Interviewer: The target is the CRISPR type III-B protein Cmr5: MTREQRRAKSTFERVSQHQGKEKTWRDQYGGMAHKIPVLVRQAGLAQTLAFVESRGKDPHRMLLADLAKTVELSKDALLKQSREAPLGEYLRLTREVLAVAQWYKRFAQSVLDVEAGAEE

The starting binder is a nanobody, numbered sequentially along its chain: QVQLQESGGGLVQAGGSLRLSCAASGRTDGIFNMGWFRQAPGKEREFVAAISWISGSTNYADSVKGRFTISRDNAKNTVYLQMNSLKPEDTAVYYCAANVLDSSLNFRSYWGQGTQVTVSS

Predicted complex (target, then binder):
Amino acid sequence: MTREQRRAKSTFERVSQHQGKEKTWRDQYGGMAHKIPVLVRQAGLAQTLAFVESRGKDPHRMLLADLAKTVELSKDALLKQSREAPLGEYLRLTREVLAVAQWYKRFAQSVLDVEAGAEE
Amino acid sequence: QVQLQESGGGLVQAGGSLRLSCAASGRTDGIFNMGWFRQAPGKEREFVAAISWISGSTNYADSVKGRFTISRDNAKNTVYLQMNSLKPEDTAVYYCAANVLDSSLNFRSYWGQGTQVTVSS
């Protein structure tokens, strides 16, 4: 099983835990999941994670926690490394988060029925 | 490439129970999640319950928590939905779904034809 297949299966497992949530909750989680890849590319990892955390709603906090677990970190460790890691580690972490975030975006749509542009 | 066969639907009195089954056949080695959705007349299809083929973790819609139980039999590629304390609002067509991620990373969902559950008051 490839690394990318493991990312996809792990992400699916975590996103599917939220299928039973109400539509508003799913829209907030999934709407943010749709935005993370473009935000990281445009504003960088540290600013993107800080933005998502600053939104403060439970679905956004859960998305950060899920994303962190998928890259094998706690939420606090992910946030700390995004602020403090040396450049090489920061760039590696950014690539890892982007790869995983693309799966969160896909499963927000296919598993949670959240389209791009949903109210996050 | 995955075929899903539901069974176990029917007519039942409020407060009663039913057990739905869904057997998967065909190319089942890529399944990583199975579950149930339902659709009442004039309503959008809604999630009911799902179980992971990877971890065995379960997830339920709030409206059925404590009343419905999803389980699996890995040897038979079969998922079950035990529905207890049924209410008239549970009346719907129940659809089995299987989620597959193939080796080319294409996500696909497969659906059964549905089985009617009718709960009379």
């Amino acid at each position: 099983m490839t690394r990318e297949q493991r990312r996809a299966k792990s992400t699916f497992e975590r996103v599917s835990q939220h299928q039973g949530k109400e539509k508003t909750w799913r829209d907030q989680y999934g709407g943010m999941a749709h935005k993370i890849p473009v935000l990281v590319r445009q504003a960088g990892l540290a600013q993107t994670l800080a933005f998502v955390e600053s939104r403060g709603k439970d679905p956004h906090r859960m998305l950060l926690a899920d994303l962190a677990k998928t890259v094998e970190l706690s939420k606090d460790a992910l946030l700390k490394q995004s602020r403090e890691a040396p450049l090489g580690e920061y760039l590696r972490l950014t690539r890892e988060v982007l790869a995983v975030a693309q799966w969160y975006k896909r499963f927000a749509q296919s598993v949670l029925d959240v389209e791009a542009g949903a109210e996050e | 490439q995955v075929q899903l066969q539901e069974s176990g639907g029917g007519l039942v009195q409020a407060g009663g129970s039913l057990r739905l089954s869904c057997a998967a056949s065909g190319r089942t080695d890529g399944i990583f999640n199975m579950g149930w959705f339902r659709q009442a007349p004039g309503k959008e299809r809604e999630f009911v319950a799902a179980i992971s083929w990877i971890s065995g973790s379960t997830n339920y819609a709030d409206s059925v928590k404590g009343r419905f139980t999803i389980s699996r039999d890995n040897a038979k590629n079969t998922v079950y939905l035990q529905m207890n304390s049924l209410k008239p609002e549970d009346t719907a067509v129940y659809y089995c779904a299987a989620n597959v991620l193939d080796s080319s990373l294409n996500f696909r969902s497969y659906w059964g034809q549905g089985t009617q559950v009718t709960v009379s008051s």

Where does it sit?

Designer: Against a mostly helical face. Binder CDR1 and CDR3 meet target F12, CDR2 reaches E13 and Q17, and the framework covers the loop at Q19 and G20. Every structure and outcome here is computed and awaits experimental testing.

Interviewer: Does N33→L/S52→P/S57→D damage the interface?

Designer: Yes, predicted binding suffers, and no reliable pose emerges. Binder N33 originally rests against target F12. Proline cannot reproduce S52's hydrogen bond to target E13, and D57 brings negative charge near that glutamate, but the effects are inseparable.

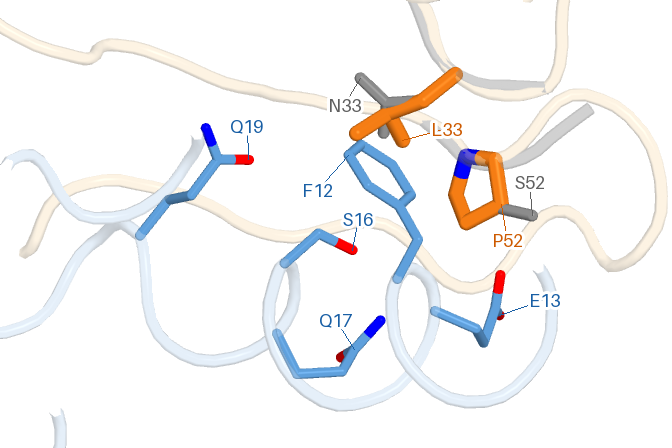
N33→L and S52→P overlaid on the earlier pose near target F12 and E13, with old side chains gray, new ones orange and target residues blue. In every panel, a dashed line is a polar contact in that particular model; only those that persist from model to model count as bonds in the text.

Interviewer: Is N99→I/L101→Y/S103→T an improvement or a regression?

Designer: A predicted regression. These CDR3 positions originally meet target F12, A8 and Q5, respectively. The variant's placement is too uncertain to show which mutation is responsible.

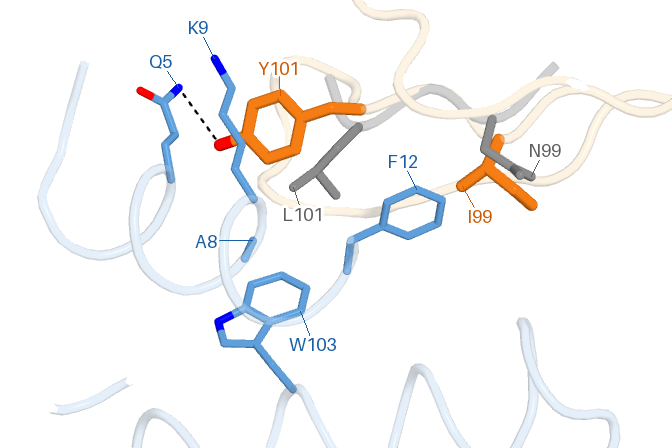
L101→Y and N99→I with target A8 and F12.

Interviewer: Does N99→Y/S103→P outperform the starting design?

Designer: Yes, by a wide predicted margin, making it the incumbent, our best so far. Y99 keeps the contact with target F12, perhaps adding favorable aromatic packing. P103 gives up a backbone hydrogen bond to target Q5, and binder L101 loosens from A8. The credit belongs to the pair.

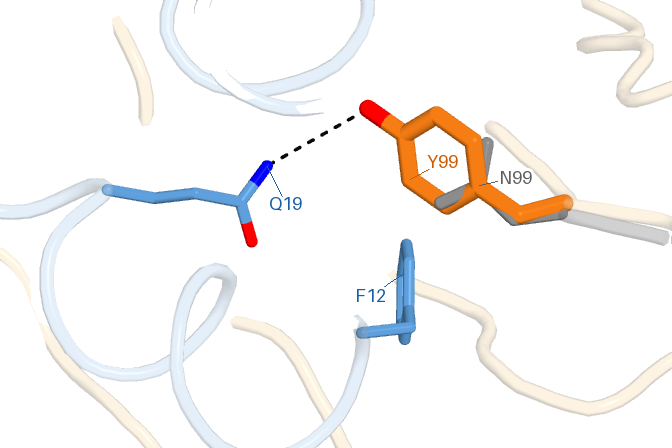
N99→Y with target F12 and Q19.

Interviewer: Is binding preserved with L105→G?

Designer: No, it is predicted to fall. This CDR3 leucine lies against target E4, Q5 and W103, while its backbone hydrogen-bonds to R106. Glycine only grazes Q5 and W103, probably leaving that patch uncovered and the loop more flexible.

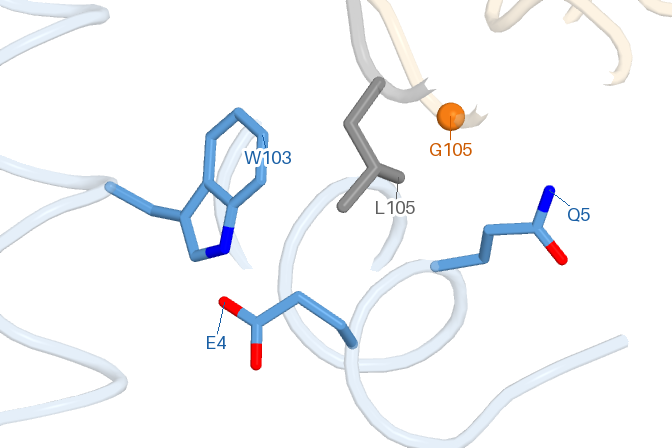
L105→G with target E4, Q5 and W103.

Interviewer: Good or bad for binding: N33→Y/S55→K?

Designer: Bad, by prediction. Y33 keeps target F12, reaches E13 and hydrogen-bonds to S16. In CDR2, K55 turns a hydrogen bond to E13 into a salt bridge but approaches target R14. That repulsion may offset the added contacts.

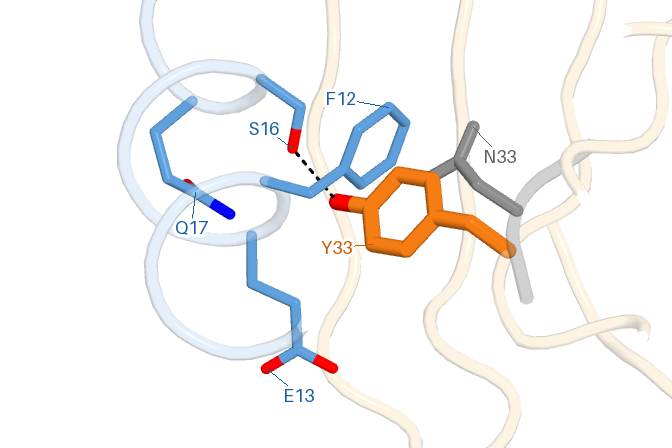
N33→Y with target F12, E13 and S16.

Interviewer: Does V100→L/L101→F/L105→G harm the interface?

Designer: Yes, predicted binding suffers badly. Position 100 stays off the target, while F101 presses more closely against target A8, K9 and W103. G105 surrenders nearly all of leucine's contacts, and binder F107 leaves target S110. L105→G hurts alone too, but the further drop has no clear source.

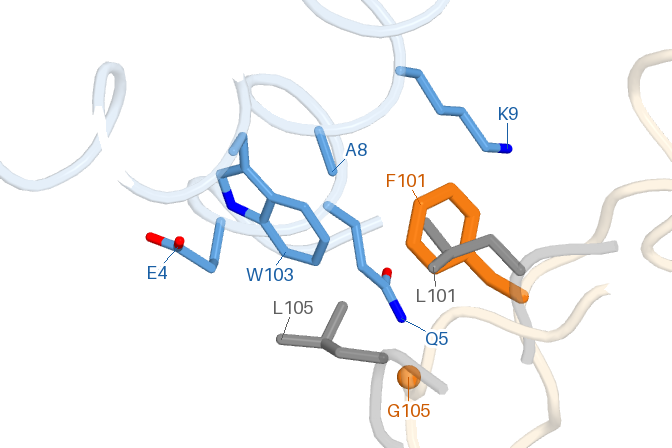
L101→F and L105→G with target Q5, A8, K9 and W103.

Interviewer: Is Y99→I a step forward or back?

Designer: A large predicted step back. Isoleucine still touches target F12, so contact alone explains little. A flat aromatic ring probably fits there better than a branched aliphatic chain.

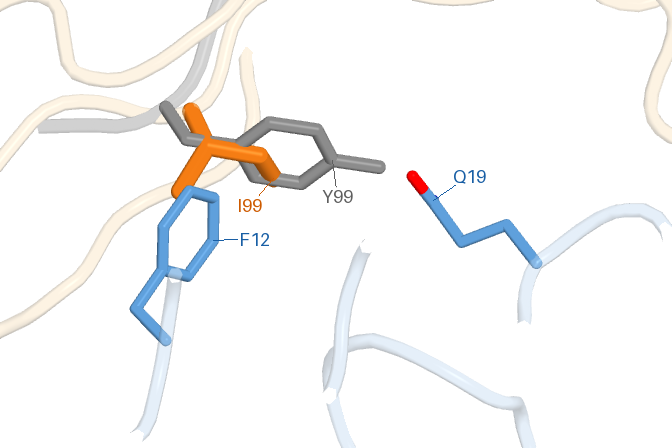
Y99→I with target F12 and Q19.

Interviewer: Does N59→G beat the incumbent?

Designer: No, it is expected to underperform. This CDR2 asparagine hydrogen-bonds to the backbone of target S16 and leans against Q17. Glycine does neither, apparently removing a polar anchor.

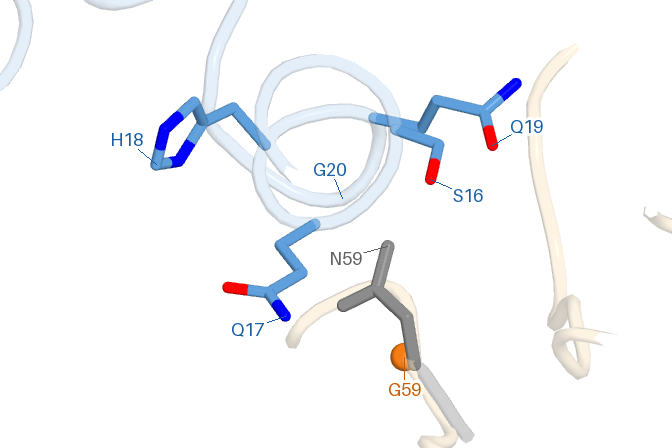
N59→G with target S16 and Q17.

Interviewer: Does binding survive T58→S/Y99→L?

Designer: It drops sharply in the prediction, with no dependable pose. T58, in CDR2, only brushes target Q17 in the incumbent. Losing the ring beside F12 is the likelier cause, given Y99→I, though this design does not isolate it.

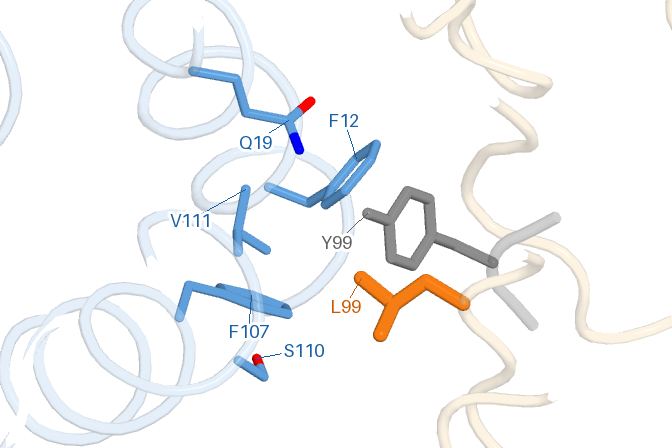
Y99→L with target F12, F107 and V111.

Interviewer: Is F32→Y/L105→Y good or bad?

Designer: Bad for predicted binding. Y32, in CDR1, keeps target F12 and adds K9. Y105 keeps Q5 and hydrogen-bonds to T2, but abandons E4, W103 and R106. Leucine may suit that patch better, although either mutation could contribute.

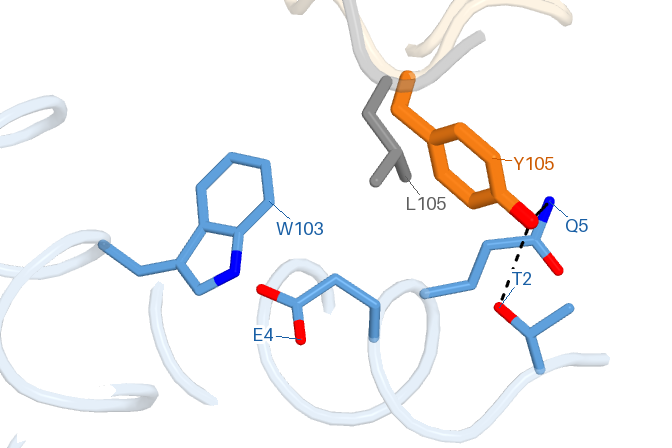
L105→Y with target T2, E4, Q5 and W103.

Interviewer: Does S52→Y/P103→T weaken the interface?

Designer: Yes, severely in the model, which cannot place the binder with confidence. Tyrosine may be too bulky where serine hydrogen-bonds to target E13. P103 hardly meets target Q5, but replacing it could alter CDR3's shape.

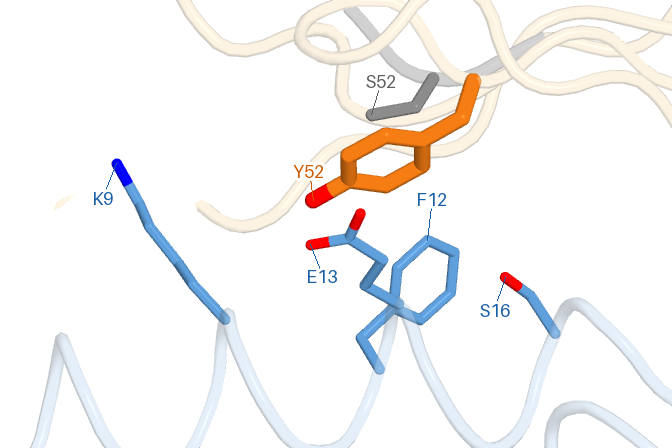
S52→Y with target F12 and E13.

Interviewer: Is I54→N a gain or a loss?

Designer: Neither; predicted binding is on par, and the incumbent stays. This CDR2 position withdraws from target K9, and binder S55 loses its hydrogen bond to E13. Neither contact appears essential.

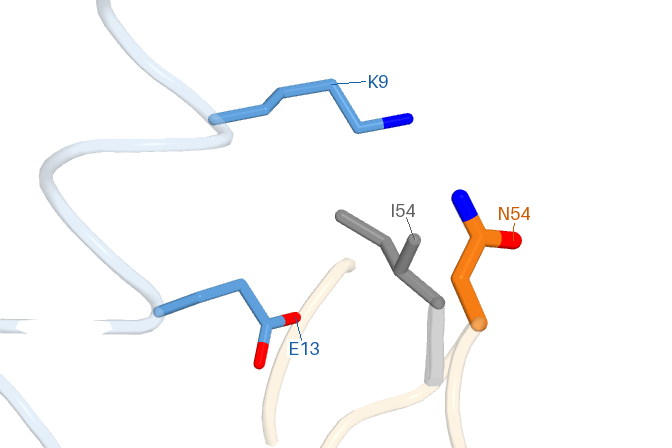
I54→N with target K9 and E13.

Interviewer: Does S55→F do better than the incumbent?

Designer: No, it is predicted to do worse. Phenylalanine trades the hydrogen bond to target E13 for contact with S10 and E13. Since I54→N tolerates losing that bond, the trouble may be bulk on a polar surface, which would also fit K55.

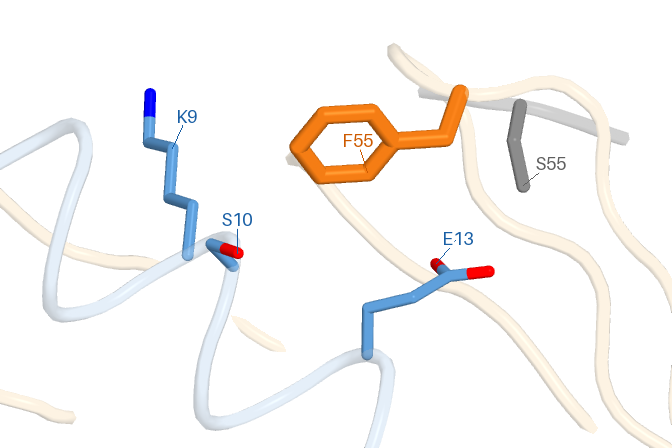
S55→F with target S10 and E13.

Interviewer: Is binding maintained with F107→L?

Designer: Maintained and greatly improved, by prediction, giving a new incumbent. This CDR3 leucine still meets target F12 and F107 but releases S110. Binder N33 gains a hydrogen bond to Q19, while L105 loses E4, Q5 and R106. The smaller side chain may let the binder settle differently, though the contacts do not fully explain the gain.

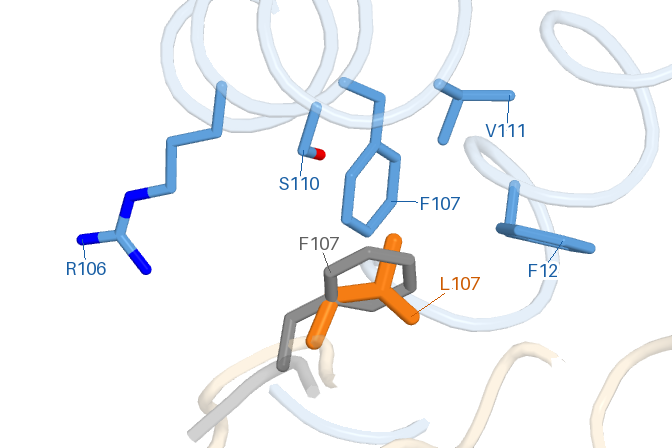
F107→L with target F12, F107 and S110.

Interviewer: What about F32→L/W53→F/I54→L, good or bad?

Designer: Good for predicted binding, so it becomes the incumbent. L32 still covers target K9 and F12, L54 keeps K9, and position 53 stays off the target. The gains appear in CDR3: Y99 hydrogen-bonds to the backbone of target S110, L101 meets K9, and L105 recovers E4. That suggests a subtle repositioning, attributable to no single mutation.

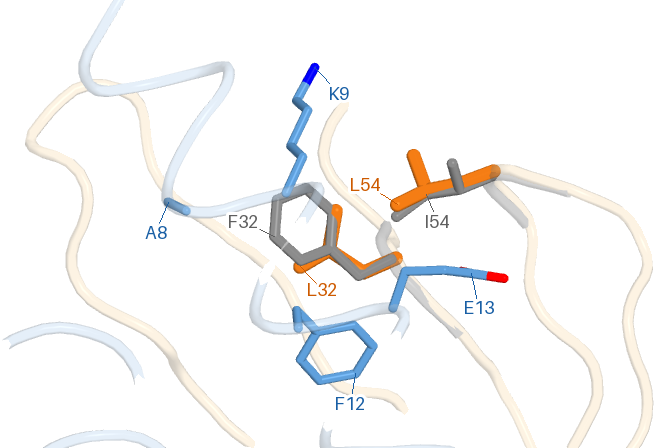
F32→L and I54→L with target K9 and F12.

Interviewer: Does L54→D hurt the interface?

Designer: No, predicted binding holds about level, and the incumbent stays. Aspartate leaves target K9 and approaches the similarly charged E13, while binder Y99 loses V111 and L101 loses K9. The contacts do not explain this tolerance, but it echoes I54→N.

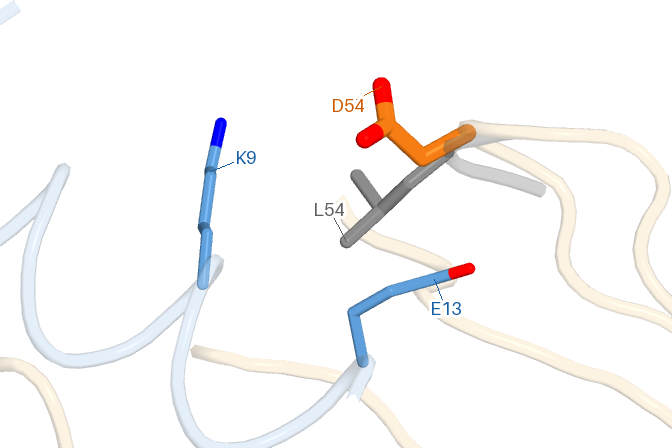
L54→D with target K9 and E13.

Interviewer: Is L32→G better or worse?

Designer: Neither, in the prediction, so leucine is kept. Glycine leaves target K9 and only skims F12. Binder Y99 loses its bond to S110, while N59 gains one to the backbone of G20, possibly compensating.

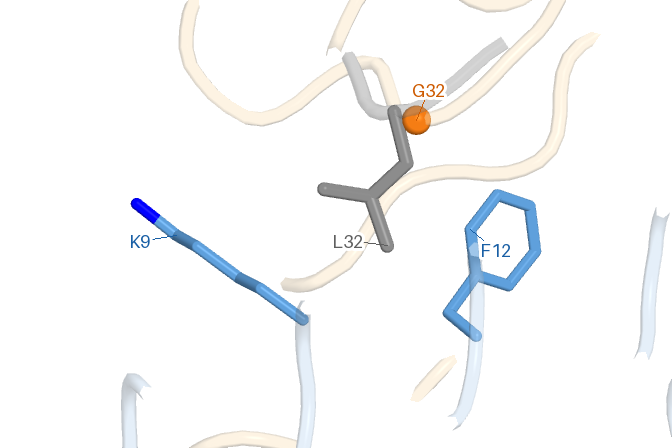
L32→G with target K9 and F12.

Interviewer: Which design comes out best overall?

Designer: The one carrying F32→L/W53→F/I54→L/N99→Y/S103→P/F107→L, with a confidently modelled interface and far better predicted binding than the start: QVQLQESGGGLVQAGGSLRLSCAASGRTDGILNMGWFRQAPGKEREFVAAISFLSGSTNYADSVKGRFTISRDNAKNTVYLQMNSLKPEDTAVYYCAAYVLDPSLNLRSYWGQGTQVTVSS

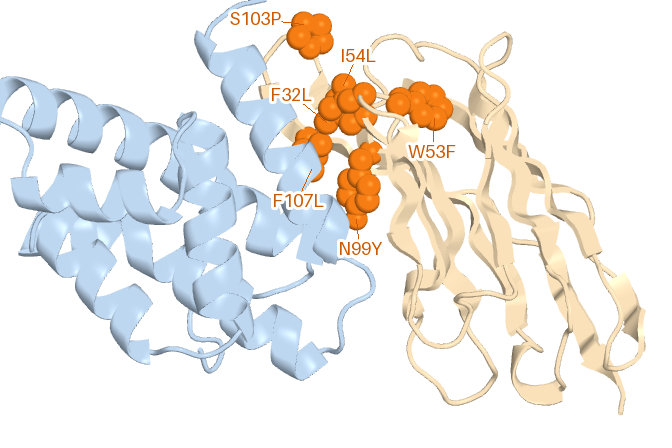
The final complex, with the target pale blue, the binder pale orange and side chains differing from the start as orange spheres.

Interviewer: What does this target want from a binder?

Designer: The predictions favor surrounding target F12 with an aromatic tyrosine at binder position 99 and leucine, rather than phenylalanine, at 107. They also favor leucine at 105 against target W103, and asparagine at 59 to hydrogen-bond to the backbone around S16. Small polar side chains at 52 and 55 appear to suit target E13, though 52 only changes alongside other mutations. Binder positions 32 and 54 look forgiving. They disfavor aliphatic replacements at 99, glycine at 59 or 105, and bulk at 55. Extra contacts alone do not guarantee better predicted binding.